# A minibinder against a termite gut DNA primase

Target, a DNA primase from a termite gut metagenome (possibly a single domain of it): MNIAQAKNIPLADYLQSIGITPCKKQGNNLWYYSPFRTETEASFKVNLVRNQWFDFGMGKGGNMLDFVMEQQGIEDISHALQILSGKVARISPVNSFSFRRQHLRD

Starting minibinder, 91 residues: GDEEEDEELERELEEIIKEFRKKNGYSEEIEEFIKDFKKYFKRKLKKMKKLRKKGELSKKERRKFRKQMRKPIRRFIKQLEKIQKENQKNQ

Modelled complex:
Amino acid sequence: MNIAQAKNIPLADYLQSIGITPCKKQGNNLWYYSPFRTETEASFKVNLVRNQWFDFGMGKGGNMLDFVMEQQGIEDISHALQILSGKVARISPVNSFSFRRQHLRD
Amino acid sequence: GDEEEDEELERELEEIIKEFRKKNGYSEEIEEFIKDFKKYFKRKLKKMKKLRKKGELSKKERRKFRKQMRKPIRRFIKQLEKIQKENQKNQ
């Protein structure tokens, strides 16, 4: 998995896959209790259009890679990519070969 | 006093937002993000005001709180700038 692929993973889908659900939806934004700290008010926001998060309590935000690095306490993008690859990437892409005669999947 | 210092924090936030708008113009997404931060900021300040009325905060704790409120303001503005730059690159 490369950086561009990682950034295109929907944050809301990733969060749901690890058991984190939003408190409410407000326009294009989902609000959560922060995954990074204990709080009594939802101050972690995911913008569905930009696919970015911002934690108002921490004053930090970013894309999917920034989320994984903050969650895991790491600064290495390659390490974050490996973690994401292990959690989300199981489906082999259908390559051009599958369109050759019958439009069949592998 | 404390009330005047709270008003100074609020004025500082408004001035920073005003300068950002002047430099970058209007964006509905940016305005929504500003609205969300202002709501968060007001809730935090309201909590602090309640604790001060109860006499539960020392002078040192009040000073620490004001420092803690300025740091999120700067990070919020940096995030707005990041959003604006990404909008320009997608054109």

The site lay mostly on the target's strands and loops, with aromatic W31, F54 and F56, glycines G57, G59 and G61, and charged K45, R50 and D66. The binder faced it with helices 2 and 3. Nothing here was made or assayed, so all structures and binding effects are predictions. Each variant was built on and compared with the parent, the best design up to that point.

## The polar edges and the middle of helix 2

After E86Q, predicted binding remained comparable. Binder E86, on helix 3, had formed a salt bridge with target R50 and a hydrogen bond to Q52. The neutral glutamine kept no steady contact, which suggested that these bonds contributed little in this design.

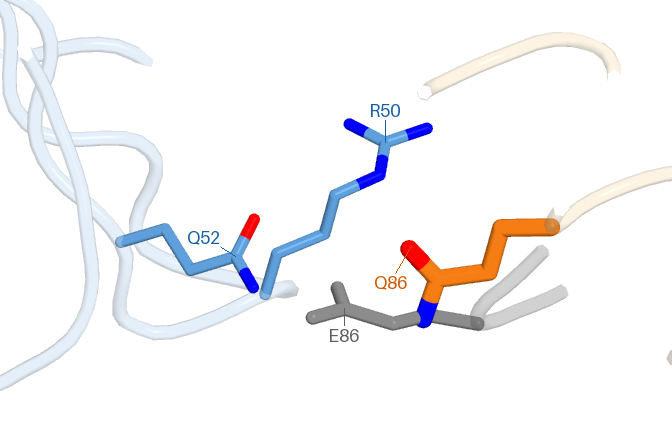
E86Q beside target R50 and Q52, with the old side chain in gray, the new one in orange and target residues in blue. Each close-up shows one of several predicted models, with close polar atoms joined by dashes; the text follows the consensus of the predictions, so the two can differ.

K47R likely made the binder neither tighter nor looser in the model. Both side chains at this helix 2 position were positive, and both only grazed target T40 and E41.

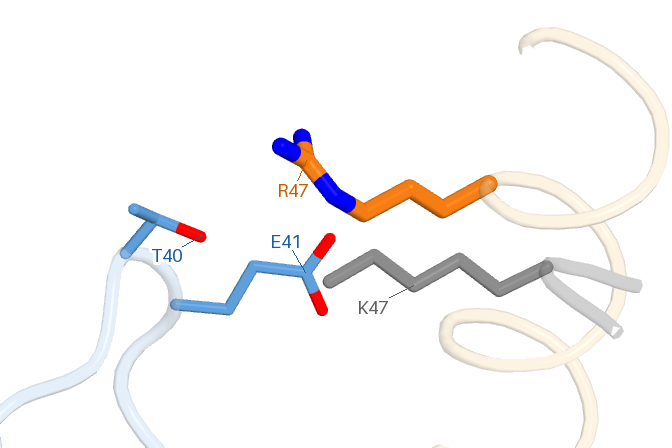
K47R beside target T40 and E41.

Swapping in D36Y was predicted to leave a weaker binder. Binder D36 had rested against target W31 and F56 while pairing with K45. Tyrosine removed the charge and added bulk, either of which could have mattered, and the variant could not be placed reliably on the target.

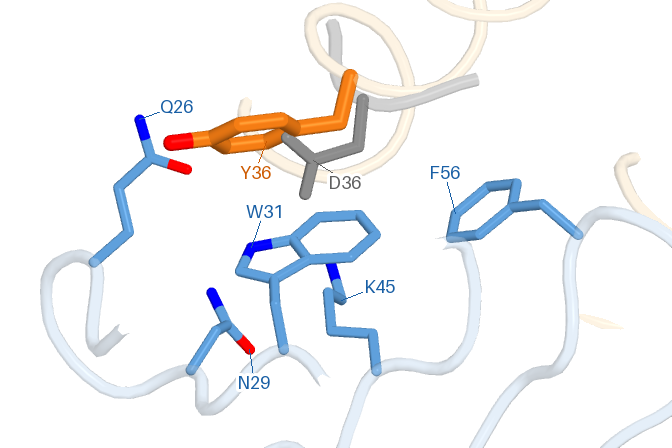
D36Y laid onto the parent's pose, with target W31, K45 and F56.

Carrying K39P/F76W, the binder was expected to attach less firmly. Binder K39 had only brushed target Q26, F76 had no steady partner, and the new pose was uncertain. Lost contacts did not explain the result, though proline could have disturbed helix 2 or tryptophan crowded helix 3.

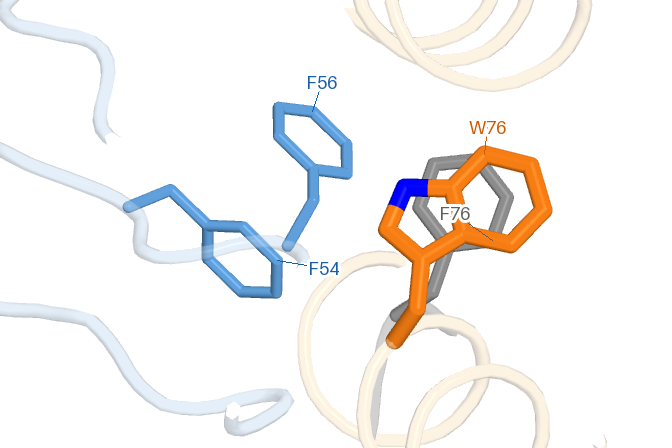
F76W near target F54 and F56.

E32M/I83V appeared to render the binder less potent at binding in the prediction, and no dependable pose emerged. Methionine could not replace the hydrogen bond from binder E32 to target N29, while I83 had made no lasting contact. The two effects could not be separated.

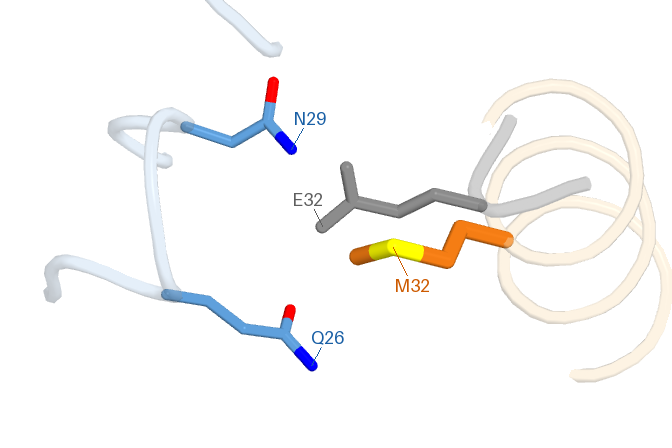
E32M near target Q26 and N29.

Predicted binding deteriorated sharply after D36V/E86Y, leaving the binder's placement unresolved. The edits removed the acids that had paired with target K45 and R50. Given the earlier single edits, position 36 was the likelier cause, although tyrosine at 86 was never tried alone.

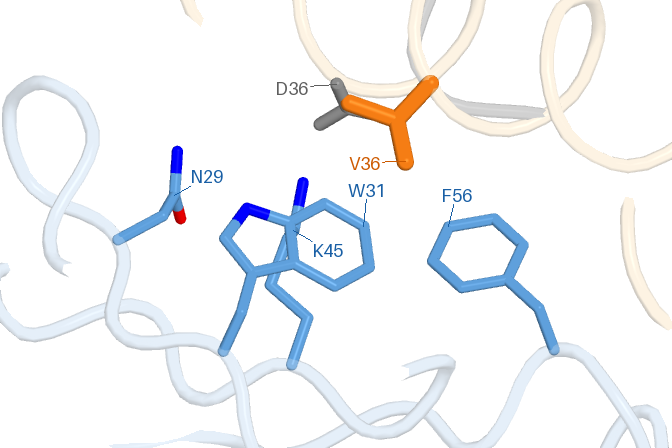
D36V laid onto the parent's pose, with target W31, K45 and F56.

## Around target F56 and the neighboring loops

Y40I/R75Q likely left modelled binding neither tighter nor looser. Binder Y40 had lain against target S43, F56 and G57; isoleucine kept the first two and reached W31 instead of G57. Binder Q75 stayed against target G59 but lost the arginine's hydrogen bond to the M58 backbone. Elsewhere, binder R43 settled against target E41, and binder E29 stopped packing against R50. An aliphatic side chain thus seemed able to do the tyrosine's job.

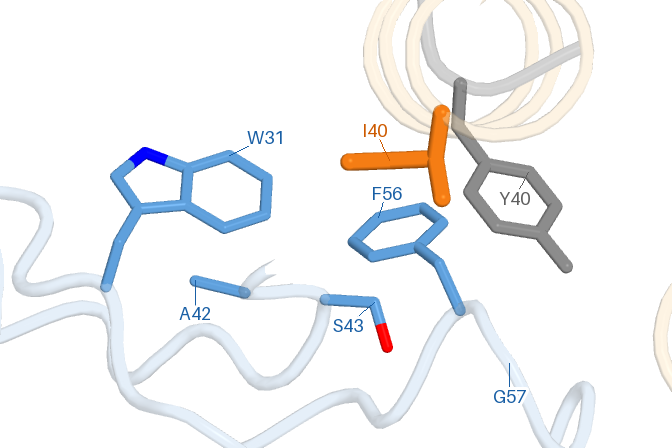
Y40I with target W31, S43, F56 and G57.

Swapping in Y40P/R43Y was predicted to give a much weaker binder, and no trustworthy complex was found. Proline removed the ring that had covered target S43, F56 and G57, and probably strained helix 2. Binder R43 had only skimmed target E41, but its replacement may have contributed too.

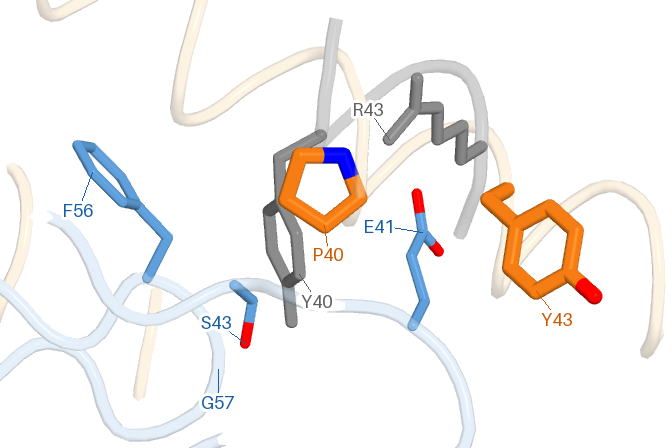
Y40P/R43Y with target E41, S43, F56 and G57.

Carrying E29H/Y40R, the binder was expected to attach far less firmly, and its position was indeterminate. Histidine removed the acid that had paired with target R50, while arginine introduced a charge at a position that had packed against target F56. Either could have been costly.

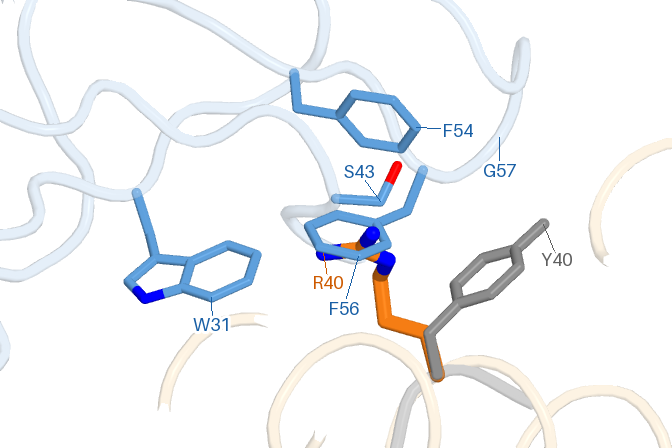
Y40R laid onto the parent's pose, with target W31, S43, F56 and G57.

## Helix 2 near target N29, and helix 3 near target F54

E32H/F76Y appeared to lower the computed binding potency, with no well-defined pose. It replaced the binder glutamate that had bonded to target N29 and slightly enlarged the ring at 76, which had no steady partner. Neither edit was isolated.

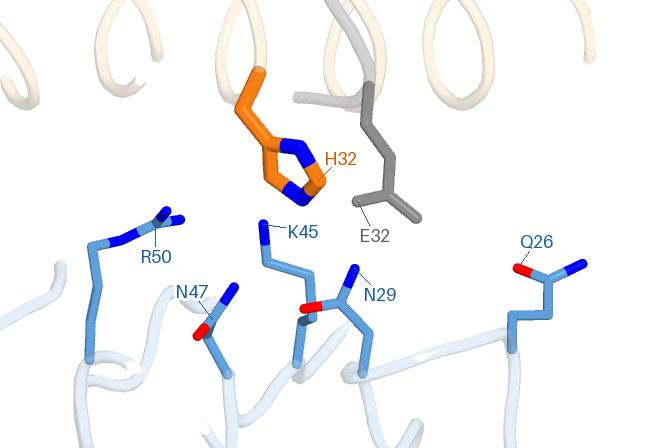
E32H near target N29, K45, N47 and R50.

After E32D/Q79E, predicted binding deteriorated and the docking became unreliable. The shorter aspartate may have fallen short of target N29. Binder Q79 had leaned on target F54, an aromatic face that a carboxylate would probably suit less well.

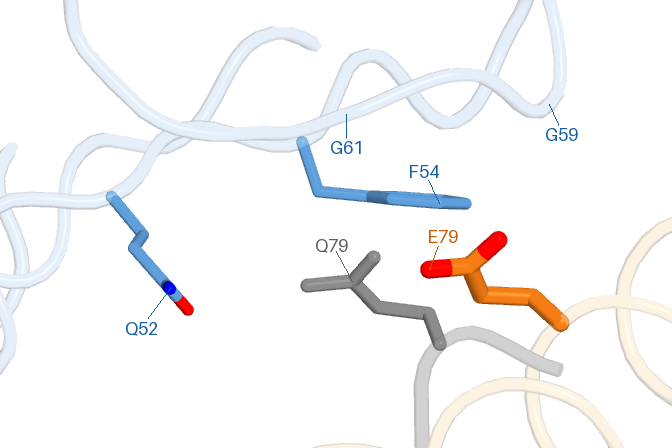
Q79E near target Q52, F54, G59 and G61.

R75E likely made the binder neither tighter nor looser in the model. Like glutamine before it, glutamate stayed against target G59 and gave up the hydrogen bond to the M58 backbone. Neither that bond nor the positive charge seemed necessary.

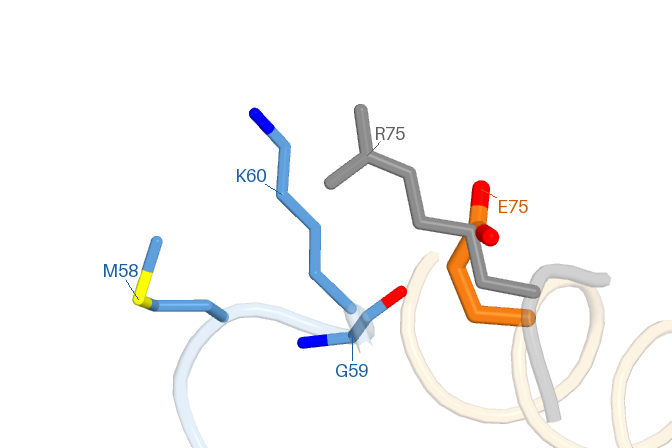
R75E beside target M58, G59 and K60.

Swapping in F76A was predicted to leave a stronger binder, and this variant became the parent. The phenylalanine had made no steady target contact, whereas the alanine packed against target F54. Binder I83 also reached F54, and Q79 gained packing against target K60 and a hydrogen bond to the G61 backbone. The large ring had probably kept helix 3 from seating closely, consistent with the poorer variants that carried tryptophan or tyrosine there.

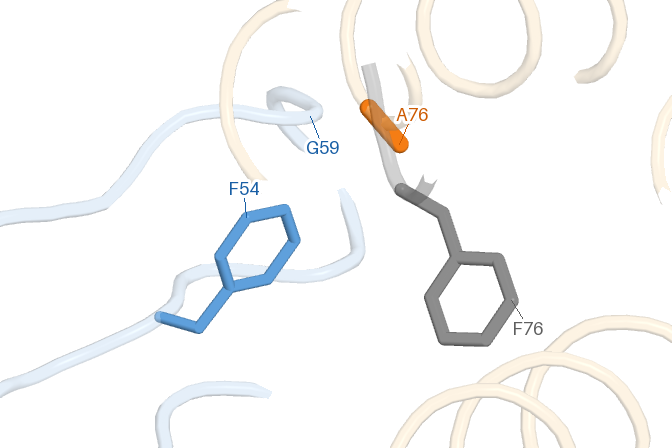
F76A beside target F54 and G59.

## Helix 2 across target W31, K45 and F56

Carrying F37N/K39R, the binder was expected to attach far less firmly, and it found no convincing pose. Binder F37 had packed against target F56, while K39 had no steady partner in this parent. A small polar amide replacing a hydrophobic ring was the more plausible cause, though it was not tested alone.

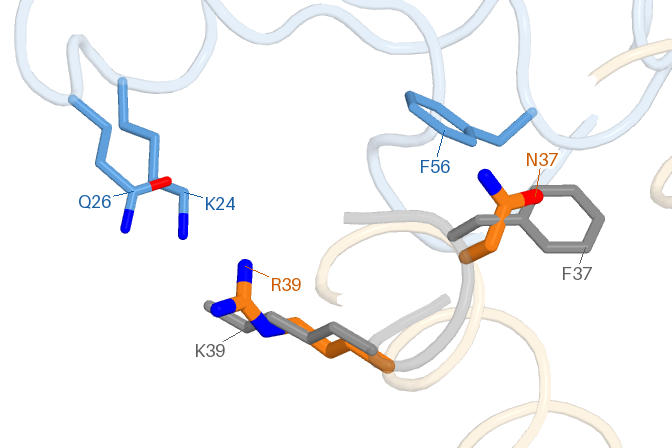
F37N/K39R with target K24, Q26 and F56.

D36E/R43F appeared to render the binder much less potent in the prediction, with its placement in doubt. Glutamate kept the charge at 36, but its extra length may have fitted poorly among target W31, K45 and F56. Phenylalanine also removed the salt bridge that binder R43 made with target E41 in this parent.

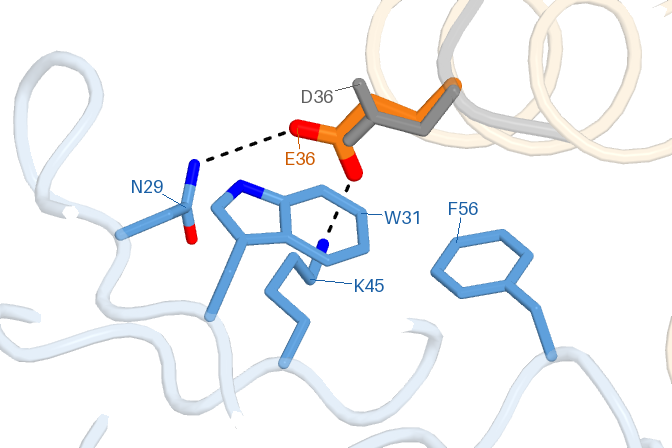
D36E with target W31, K45 and F56.

Predicted binding deteriorated after D36I/Q79N. Isoleucine still packed against target W31 and F56 but lost the salt bridge to K45. Binder N79 preserved the glutamine's contacts with target K60 and the G61 backbone. This pointed to the lost charge pair, and together the variants at 36 suggested a need for both aspartate's charge and its small size.

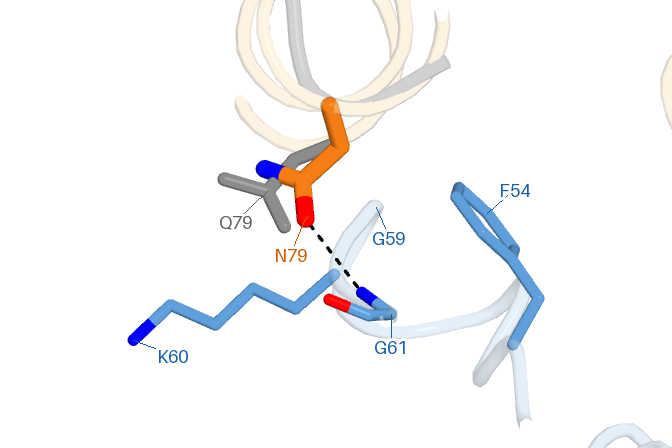
Q79N with target F54, G59, K60 and G61.

## Helix 3 along the target's surface

K39Q/E86H likely left modelled binding neither tighter nor looser, although the pose shifted. In this parent, binder E86 had paired with target K7 and bonded to N63, while lying near the like-charged D66. Histidine held no steady contact, and binder Q39 only grazed target Q26 and W31. Binder E32 traded target N29 for N47 and R50, and D36 picked up N29. Binder Y40 left target G57, and R75 lost its bond to the M58 backbone. Gains and losses apparently balanced.

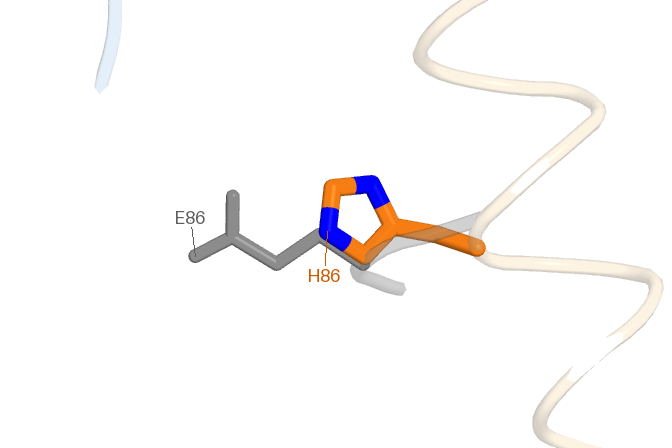
E86H with the old binder laid onto the new pose, and no target residue close enough to be drawn.

Swapping in P72N/Q79Y was predicted to give a much stronger binder, which became the parent. Binder P72 had rested against target G57 and M58; asparagine instead hydrogen-bonded to the backbone of F56 and G57. Binder Y79 gave up the glutamine's K60 contact and G61 backbone bond, but packed against target F54 and G61 and bonded to Q52. Binder I83 moved from target F54 and G61 to R50, E86 regained R50 and Q52, and R75 stopped packing against K60. An amide suits exposed loop backbone, and a flat ring can lie close over a glycine, so both edits may have helped.

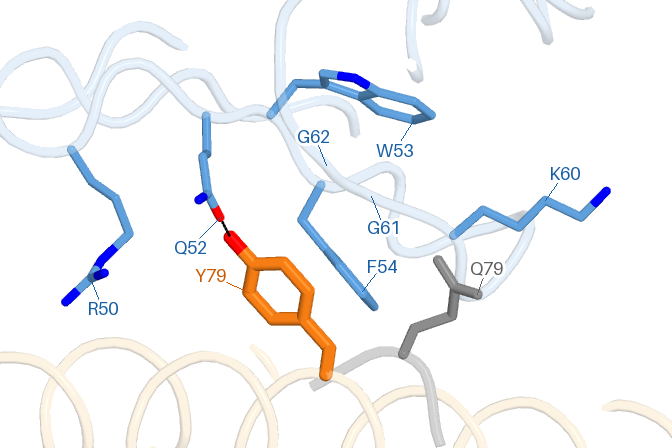
Q79Y with target Q52, F54, K60 and G61.

Carrying F37L/R75G, the binder was expected to attach more firmly, and both edits were kept. Leucine preserved the hydrophobic contact with target F56. Glycine only brushed target F54 and G59, losing the arginine's G59 packing and M58 backbone bond but also its like-charge approach to K60. Binder A76 gained packing against F54. Since glutamine and glutamate at 75 had brought no gain in the starting design, charge relief alone was a doubtful explanation. Extra room or the leucine's fit may have mattered.

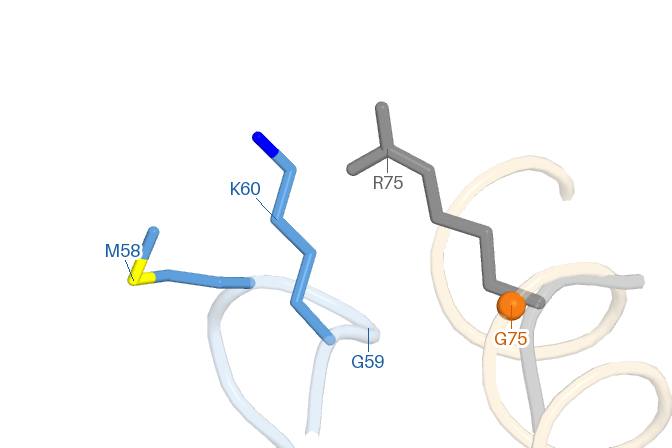
R75G beside target M58, G59 and K60.

## The resulting interface

The best design carried F37L/P72N/R75G/F76A/Q79Y. It was predicted to bind far better than the start, with a confidently modelled interface.

Its sequence: GDEEEDEELERELEEIIKEFRKKNGYSEEIEEFIKDLKKYFKRKLKKMKKLRKKGELSKKERRKFRKQMRKNIRGAIKYLEKIQKENQKNQ

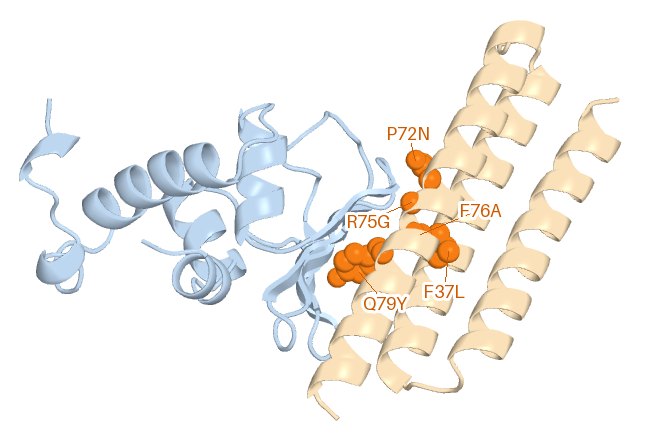
The whole final complex, with the target in pale blue, the binder in pale orange and side chains that differ from the start as orange spheres.

## What this target wants from a binder

The predictions favored hydrophobic cover over target F54 and F56. On binder helix 2, this came from F33 (never varied), leucine or phenylalanine at 37, and tyrosine or isoleucine at 40. Aspartate was preferred at 36, against target W31 and paired with K45. Variants that replaced binder E29 or E32, which faced target R50 and N29, all fared worse, though each carried a second edit.

On helix 3, the predictions favored alanine at 76 against target F54. They also favored, as a pair, asparagine at 72 for the target's loop backbone and tyrosine at 79 for Q52, F54 and G61. Position 75 needed no long side chain, and 47 and 86 tolerated some substitutions. Binder K82, paired with target D66, went untested.

The predictions argued against replacing binder D36 or keeping a large ring at 76. On evidence from paired edits only, they also disfavored proline within helix 2, asparagine at 37, arginine at 40 and aromatic residues at 43.